Interviewer: The target is a flavodoxin from Cryobacterium, possibly a single domain of it, with this sequence: MHARVVYDTTFGNTRTIAEVIAAELGQGTTTLSLGDLTDASLDGVDVLVVGCPINGWRPTERMQEFLHSLTPGSLTGVRAAAFDTRVKLFIHGDAAGKISHALHDAGATIVAKPQGFIVQGTEGPLAPGETGKAGAWAAFIGAELRATA

The starting design is a 93-residue minibinder: GEAEKVLFQFEPIVPDSPKELFELVREAFKDPESKRGRAILAAAMIALKIPKNPNGFTPEEMRRLYEEAMKEVRNVEYARKYFEKEIKAFESQ

Modelled complex:
């Protein structure tokens, strides 16, 4: 398994979630900020978890650029999942679902429902219990990967 | 606080776009003085304001944003003009 957790972050909360997910997925799983992305960054990756904050009604601009750069079929054979960080609001946008859809359109097999994680304010910190939820979501992904290997 | 109690008593609504948000707002204006109508108008106002602040919000600043939005939507005429302006700005993009 060559797994990578790719993220964009504004205040560090999404980075924190990405690190929890990578730790739970286990050996060799690394995180990668979109700010550090290169043409070779996804070479040999067979598991891809992607996340960013919600920016209004959609992913961050940098995440949208990344998703737009994916050619049709470029993620064939990749198993993927998407997440976002969000404030707790009665009415709010979506990033995780839109990321998941774009990954699927690029050829990935989606192995978990898109998942949101709550931040307090927009700056953070993460709401109590959210890192535990990230660990549990990543454990579910790990189980799905083993079941479908 | 009191604003949070009103805003969080309802199941979350996740519009796909500003267009869907504005449809919810139009429906809310059919009964703008109801609990749900006010909550929708305030939540929509909050959702539109958050991405306009690039510096973000601390938890305390977010609480104040909730309180101010709930206060503002009590004035139905003000709320209507606010959303007319937002709809116009969106349609000019």
């Amino acid at each position: 398994m060559h797994a990578r957790v790719v993220y964009d972050t504004t205040f560090g909360n999404t980075r924190t979630i990405a690190e929890v997910i990578a730790a739970e997925l286990g050996q060799g799983t690394t995180t990668l900020s979109l700010g550090d992305l290169t043409d070779a960054s996804l070479d040999g990756v067979d598991v891809l978890v992607v996340g960013c904050p919600i920016n209004g009604w959609r992913p961050t601009e940098r995440m949208q650029e990344f998703l737009h750069s994916l050619t049709p079929g470029s993620l064939t054979g990749v198993r993927a999942a998407a997440f976002d960080t969000r404030v707790k609001l009665f009415i709010h946008g979506d990033a995780a679902g839109k990321i998941s859809h774009a990954l699927h359109d690029a050829g990935a097999t989606i192995v978990a429902k898109p998942q949101g994680f709550i931040v307090q304010g927009t700056e953070g910190p993460l709401a109590p219990g959210e890192t535990g939820k990230a660990g549990a979501w990543a454990a579910f992904i790990g189980a799905e990967l083993r079941a479908t290997a | 606080g009191e604003a949070e109690k009103v805003l969080f008593q309802f199941e979350p609504i996740v519009p796909d776009s500003p267009k869907e948000l504005f449809e919810l707002v139009r429906e809310a204006f059919k009964d703008p003085e109801s609990k749900r109508g006010r909550a929708i108008l305030a939540a929509a106002m909050i959702a539109l304001k958050i991405p306009k602040n690039p510096n973000g919000f601390t938890p305390e600043e977010m609480r104040r944003l909730y309180e101010e939005a709930m206060k503002e939507v009590r004035n139905v005429e003000y709320a209507r003009k606010y959303f007319e302006k937002e709809i116009k700005a969106f349609e000019s993009q």

Where do they meet?

Designer: Mainly on target loops. Lys88 to His92, including the hydrophobic Leu89, Phe90 and Ile91, lie against the binder's first loop and third helix. The target's Trp57 flanks that patch, and its Gln120 to Glu123 form a second site. Nothing here is measured in a lab: the structures are computed, and each effect is judged from how a prediction rates the interface.

Interviewer: With the start as the working design, what about phenylalanine 10 to isoleucine plus proline 15 to serine?

Designer: In the binder's first loop, Phe10 rests on target Phe90, and Pro15 on target Trp57 and Ile91. The pair is predicted to be strongly deleterious. Those contacts persist and Ser15 adds a backbone hydrogen bond to target His92, but binder Asp16 loses its bond to target Lys98. Smaller side chains may cover the hydrophobic patch less well.

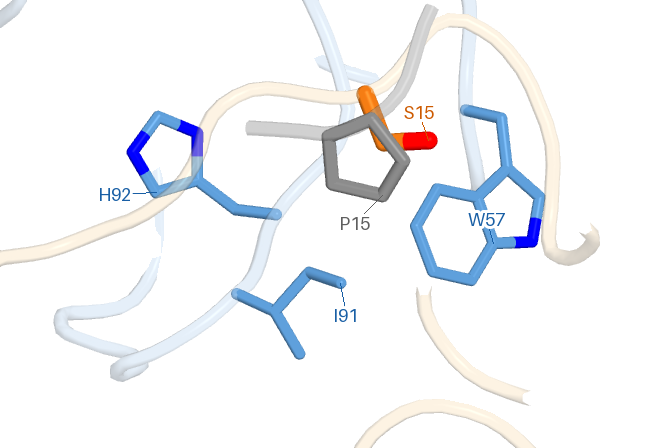
Proline 15 to serine by target Trp57, Ile91 and His92, with the old side chain gray, the new orange and target residues blue. Only one of the repeated predictions is pictured each time, with dashes for its possible hydrogen bonds; the discussion ignores those that don't recur across predictions.

Interviewer: And alanine 39 to serine with phenylalanine 57 to histidine?

Designer: Ala39, in the third helix, touches target Phe90. Phe57, in a loop, lies against target Thr122 and makes backbone hydrogen bonds with it and Glu123. The prediction is strongly deleterious. Ser39 keeps its contact and His57 its bonds, but the packing against Thr122 goes. Either site may dislike the added polarity.

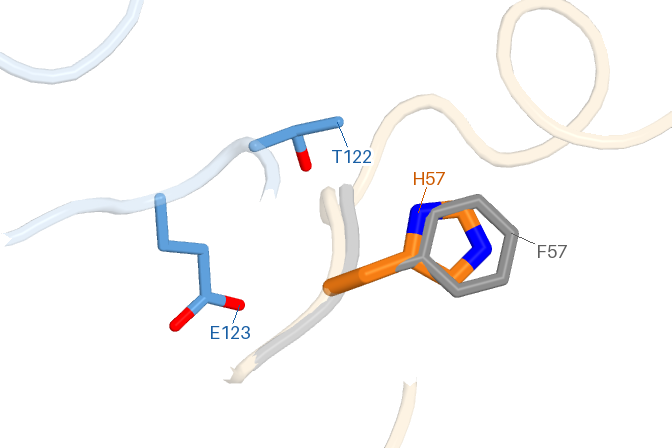
Phenylalanine 57 to histidine beside target Thr122 and Glu123.

Interviewer: How about alanine 43 to valine with threonine 58 to serine?

Designer: Ala43, also in the third helix, sits on target Phe90 and Ile91, while loop residue Thr58 grazes target Gly121 and Glu123. This mutant is predicted to be neutral and is not kept. Val43 reaches target Leu89 and Ser58 forms a backbone hydrogen bond with Glu123, but binder Asp16 and Tyr66 each lose a hydrogen bond. Gains and losses may cancel.

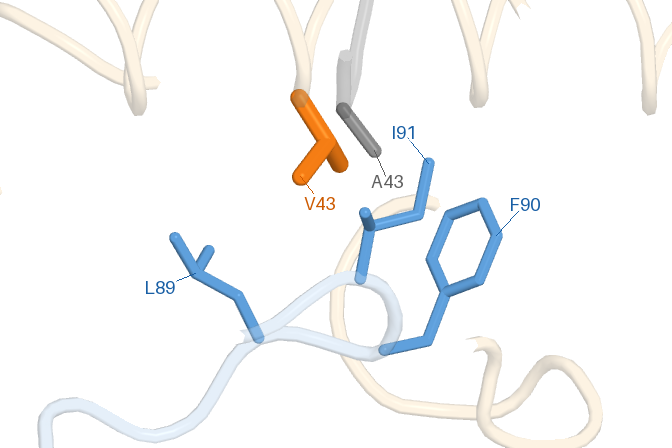
Alanine 43 to valine among target Leu89, Phe90 and Ile91.

Interviewer: What does glycine 56 to arginine do?

Designer: This binder loop glycine brushes target Phe11, Thr122 and Glu123. Replacing it is predicted to be highly deleterious. The arginine finds no stable partner, and neighbouring Phe57 loses its backbone bond to target Glu123. The loop may need a shape that glycine adopts most easily.

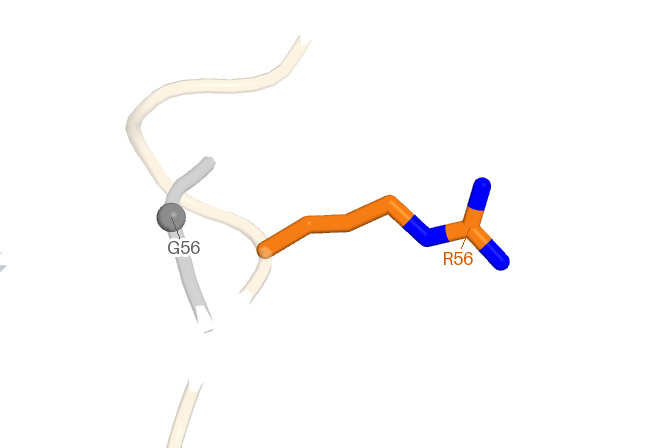
Glycine 56 to arginine, with the old binder superimposed on the new pose and no target residue near enough to draw.

Interviewer: Isoleucine 13 to asparagine with proline 18 to isoleucine?

Designer: Loop residue Ile13 lies on target Phe90 and pairs its backbone with Phe90 and His92. Pro18, in the second helix, touches target Trp57. Together the changes are predicted to be severely deleterious, leaving no reliable placement for the binder. A polar group at the hydrophobic centre is a plausible cause, though losing the proline could also matter.

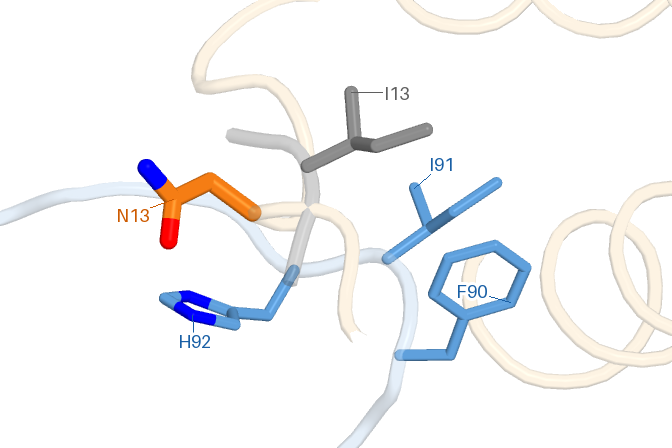
Isoleucine 13 to asparagine, overlaid on the earlier pose near target Phe90, Ile91 and His92.

Interviewer: What about glutamate 11 to tyrosine?

Designer: Glu11, in the first loop, only skims target Phe90. Tyrosine is predicted to be strongly deleterious, and the docking becomes uncertain. So slight a contact does not explain that; perhaps the loop's shape depends on this residue.

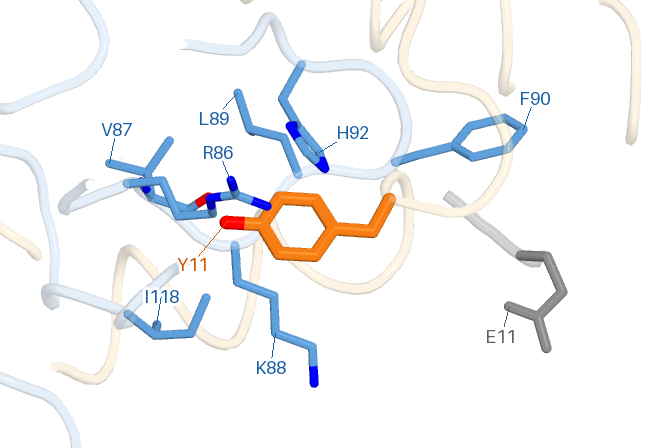
Glutamate 11 to tyrosine, overlaid on the earlier pose near target Arg86 to Phe90, His92 and Ile118.

Interviewer: Serine 17 to aspartate with alanine 39 to proline?

Designer: Loop residue Ser17 is at the fringe of target Trp57, and Ala39 meets target Phe90. The predicted effect is heavily deleterious, with no dependable arrangement of the chains. Proline lacks the backbone hydrogen a helix uses, so it may distort the third helix, but the aspartate cannot be excluded.

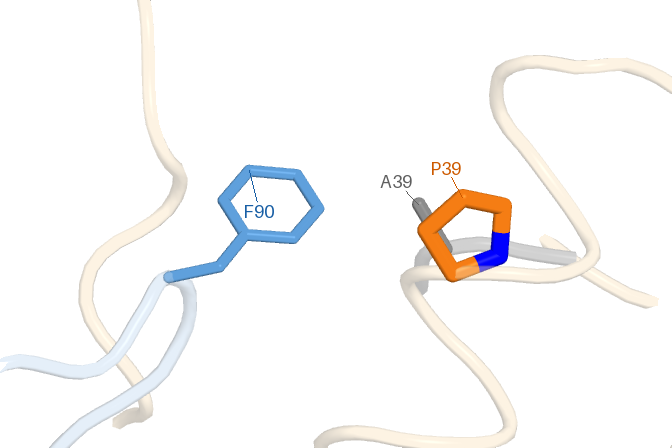
Alanine 39 to proline, overlaid on the earlier pose beside target Phe90.

Interviewer: And alanine 44 to phenylalanine?

Designer: Ala44, in the third helix, makes marginal contact with target Ile91. The change is predicted to be strongly deleterious. The ring reaches target Trp57, but binder Pro18 loses that residue, and binder Val14 and Asp16 lose contacts too. The extra bulk probably displaces that stretch.

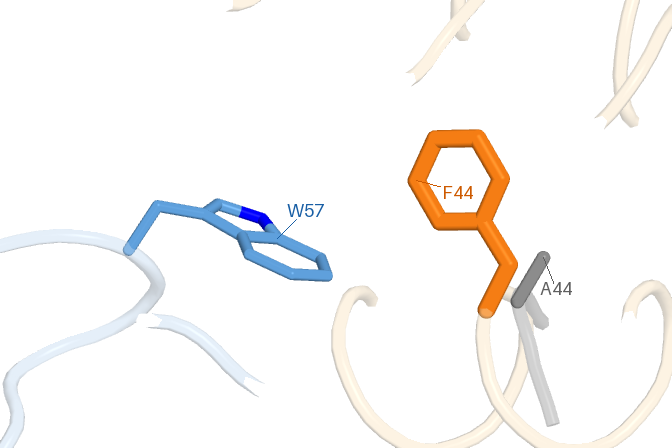
Alanine 44 to phenylalanine beside target Trp57.

Interviewer: Glutamate 11 to arginine with glycine 56 to leucine?

Designer: Both binder loop residues make light contact, Glu11 with target Phe90 and Gly56 with target Phe11, Thr122 and Glu123. This mutant is predicted to be very deleterious, and no trustworthy pose emerges. Each position is also sensitive when changed alone, so either could be responsible.

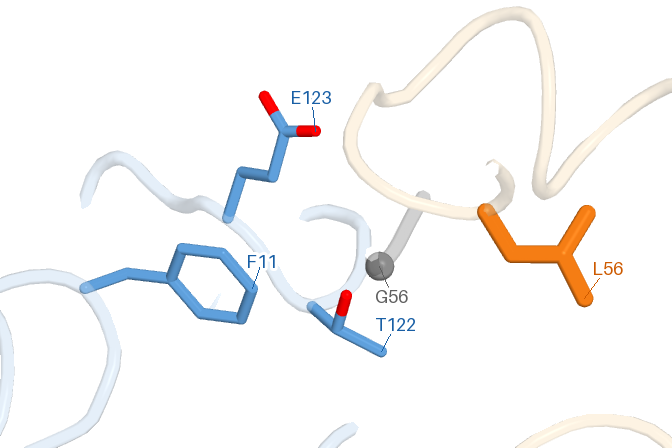
Glycine 56 to leucine, overlaid on the earlier pose near target Phe11, Thr122 and Glu123.

Interviewer: What about alanine 43 to asparagine?

Designer: The alanine rests on target Phe90 and Ile91. Asparagine is predicted to be deleterious, plainly but not drastically. It adds contact with target Leu89 and a hydrogen bond to the Ile91 backbone, which may not repay the cost of burying an amide.

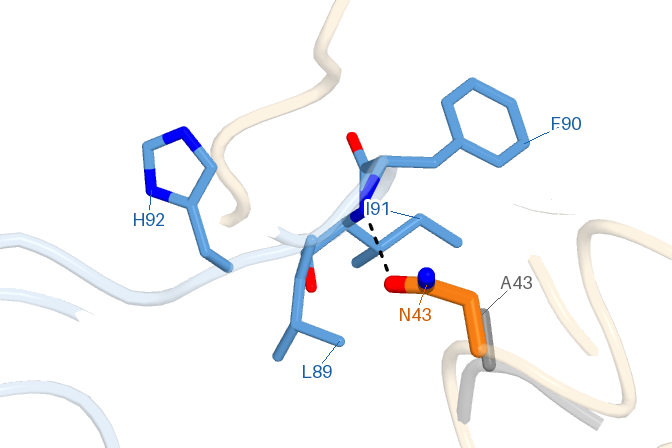
Alanine 43 to asparagine by target Leu89, Phe90, Ile91 and His92.

Interviewer: Leucine 7 to valine with isoleucine 50 to threonine?

Designer: Leu7, in the first helix, grazes target Phe90, and Ile50, in the third, leans on target Leu89. The two are predicted to be strongly deleterious, with the binder's position left unresolved. Both remove hydrophobic bulk, which could weaken the interface or the binder's own fold.

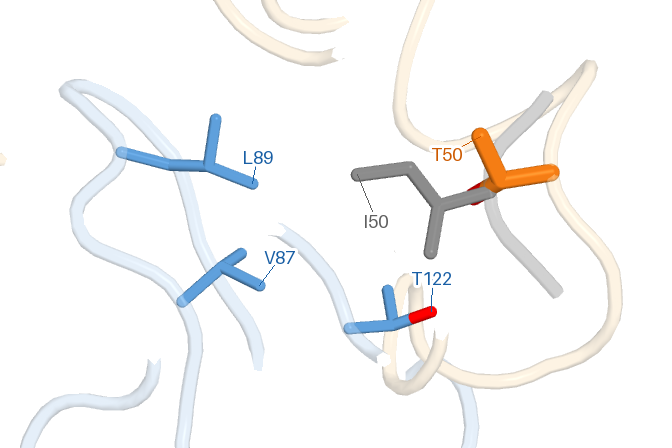
Isoleucine 50 to threonine, overlaid on the earlier pose near target Val87, Leu89 and Thr122.

Interviewer: How does proline 12 to arginine fare?

Designer: Loop residue Pro12 lightly touches target Leu89, Phe90 and His92. Here the prediction is severely deleterious, without a convincing complex. Proline's rigidity may hold the adjacent Ile13 ready for backbone pairing.

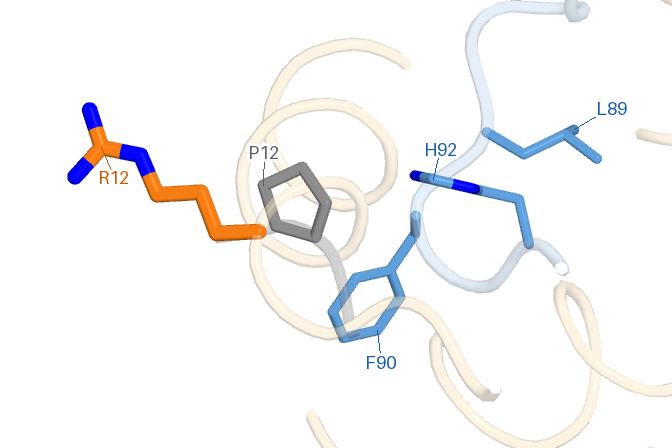
Proline 12 to arginine, overlaid on the earlier pose near target Leu89, Phe90 and His92.

Interviewer: And proline 15 to leucine?

Designer: Pro15 sits against target Trp57 and Ile91. Leucine is predicted to be clearly beneficial, and this becomes the working design. It keeps both contacts and adds a backbone hydrogen bond to target His92. Binder Leu24 and Met62 reach target Ile91 and Val87 respectively, though binder Asp16 loses its bond to Lys98. Serine makes the same His92 bond, so leucine's hydrophobic bulk may matter too, although the serine mutant carries a second change.

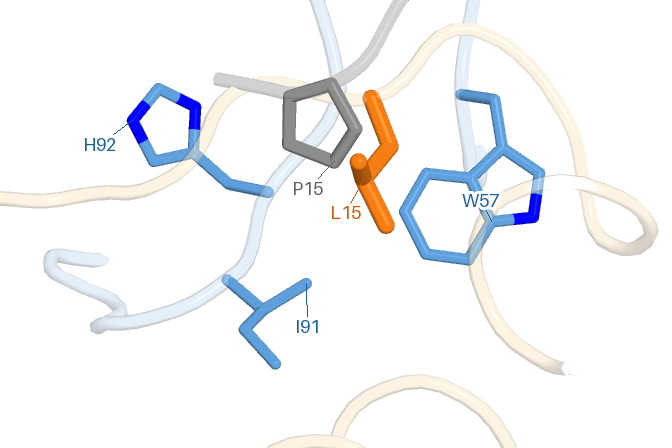
Proline 15 to leucine by target Trp57, Ile91 and His92.

Interviewer: On that design, proline 18 to glutamate with alanine 43 to arginine?

Designer: Pro18 touches target Trp57, and Ala43 target Phe90 and Ile91. The pair is predicted to be plainly deleterious. Glu18 forms a salt bridge with target Arg58, and Arg43 bonds to the Ile91 backbone, but binder Ile13, Leu21 and Ile50 each lose a hydrophobic contact. That lost packing may outweigh the polar gains.

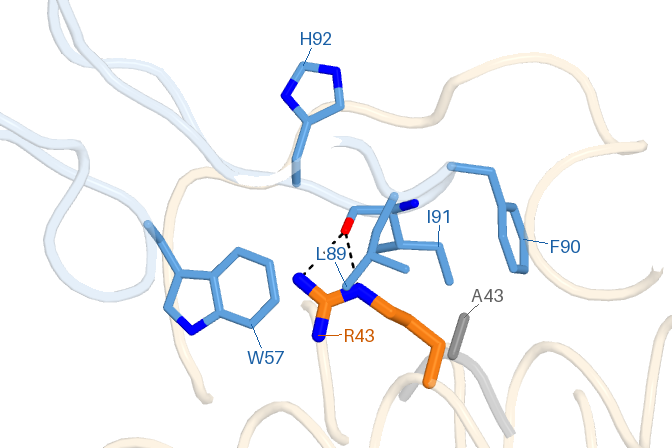
Alanine 43 to arginine by target Trp57 and Leu89 to His92.

Interviewer: Alanine 43 to glutamate with phenylalanine 57 to tyrosine?

Designer: Ala43 faces target Phe90 and Ile91, while Phe57 engages target Thr122 and Glu123. This combination is predicted to be clearly beneficial and joins Leu15 in the working design. Glu43 lies along target Leu89, Phe90 and Ile91 and hydrogen bonds to the backbone of the latter two, where asparagine and arginine bond only to Ile91. A carboxylate accepting bonds from two backbone amides would suit this loop. Tyr57 keeps the phenylalanine's contacts, and binder Ile50 shifts from Leu89 to Thr122. Neither change appears alone, so the credit is unassigned.

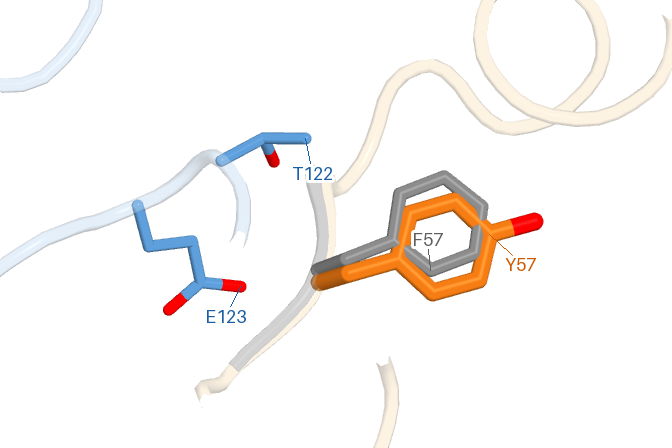
Phenylalanine 57 to tyrosine beside target Thr122 and Glu123.

Interviewer: What about glycine 56 to isoleucine with proline 59 to asparagine?

Designer: Gly56 skims target Phe11, Thr122 and Glu123, and Pro59, in the fourth helix, touches target Gln120. The mutant is predicted to be strongly deleterious, and the pose turns unreliable. That fits a need for glycine at 56, though the proline may contribute.

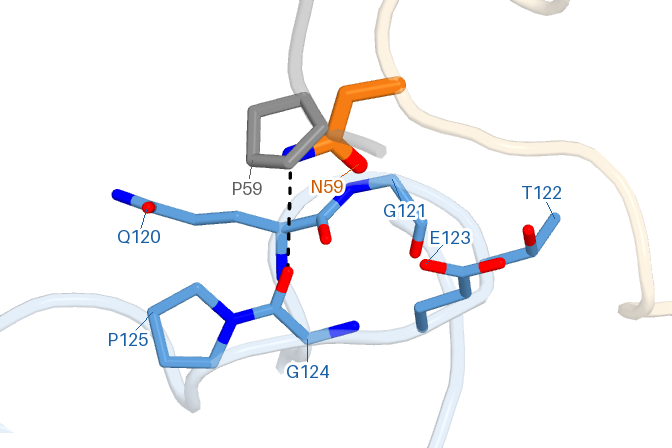
Proline 59 to asparagine, overlaid on the earlier pose near target Gln120 to Pro125.

Interviewer: Phenylalanine 10 to tyrosine with isoleucine 40 to glutamate?

Designer: Phe10 covers target Phe90, and Ile40, in the third helix, covers target Phe90 and Ile91. A strongly deleterious effect is predicted. Tyr10 holds its contact, but Glu40 only brushes Ile91, binder Ala39 leaves Phe90, and Glu43 loses its Ile91 bond. A charge beside the hydrophobic patch seems the likelier cause, though it is not isolated.

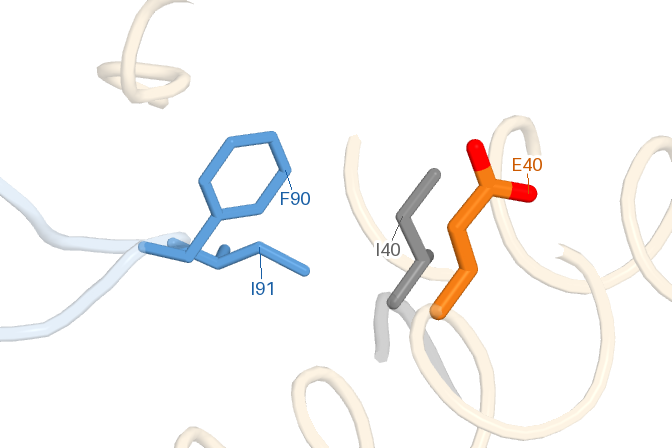
Isoleucine 40 to glutamate beside target Phe90 and Ile91.

Interviewer: Which design comes out best overall?

Designer: The one with proline 15 to leucine, alanine 43 to glutamate and phenylalanine 57 to tyrosine. Its interface is confidently modelled and predicted to be far better than the start's, and includes a salt bridge from binder Asp16 to target Lys98. Its sequence is: GEAEKVLFQFEPIVLDSPKELFELVREAFKDPESKRGRAILAEAMIALKIPKNPNGYTPEEMRRLYEEAMKEVRNVEYARKYFEKEIKAFESQ

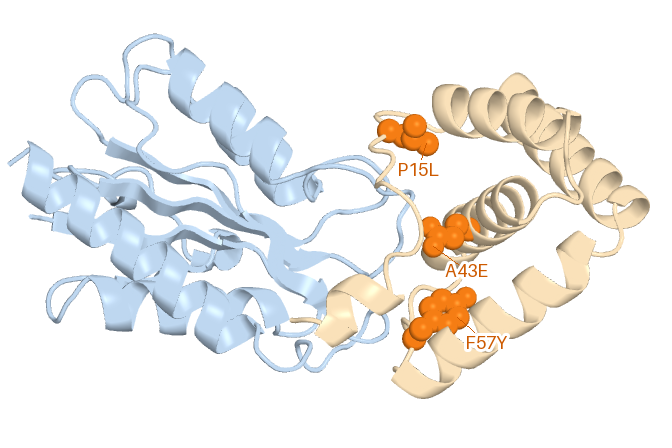
The whole final complex, target pale blue and binder pale orange, with side chains that differ from the start as orange spheres.

Interviewer: So what does this target want from a binder?

Designer: The predictions favor hydrophobic cover for target Trp57 and Leu89 to Ile91, supplied by binder Phe10, Ile13, Leu15 and Ile40, with small alanines at 39 and 44. They also favor hydrogen bonds to the target's loop backbones: from the binder backbone at 13 and 15 to Phe90 and His92, from 57 to Thr122 and Glu123, and probably from a glutamate side chain at 43. Binder position 57 does best with phenylalanine or tyrosine.

They argue against replacing binder Glu11, Pro12 or Gly56, however slight their contacts, and against a large ring at 44 or asparagine at 43. Less certainly, since these come from paired changes, they disfavor proline at 39 and polar residues in place of the binder's isoleucines at 13, 40 and 50.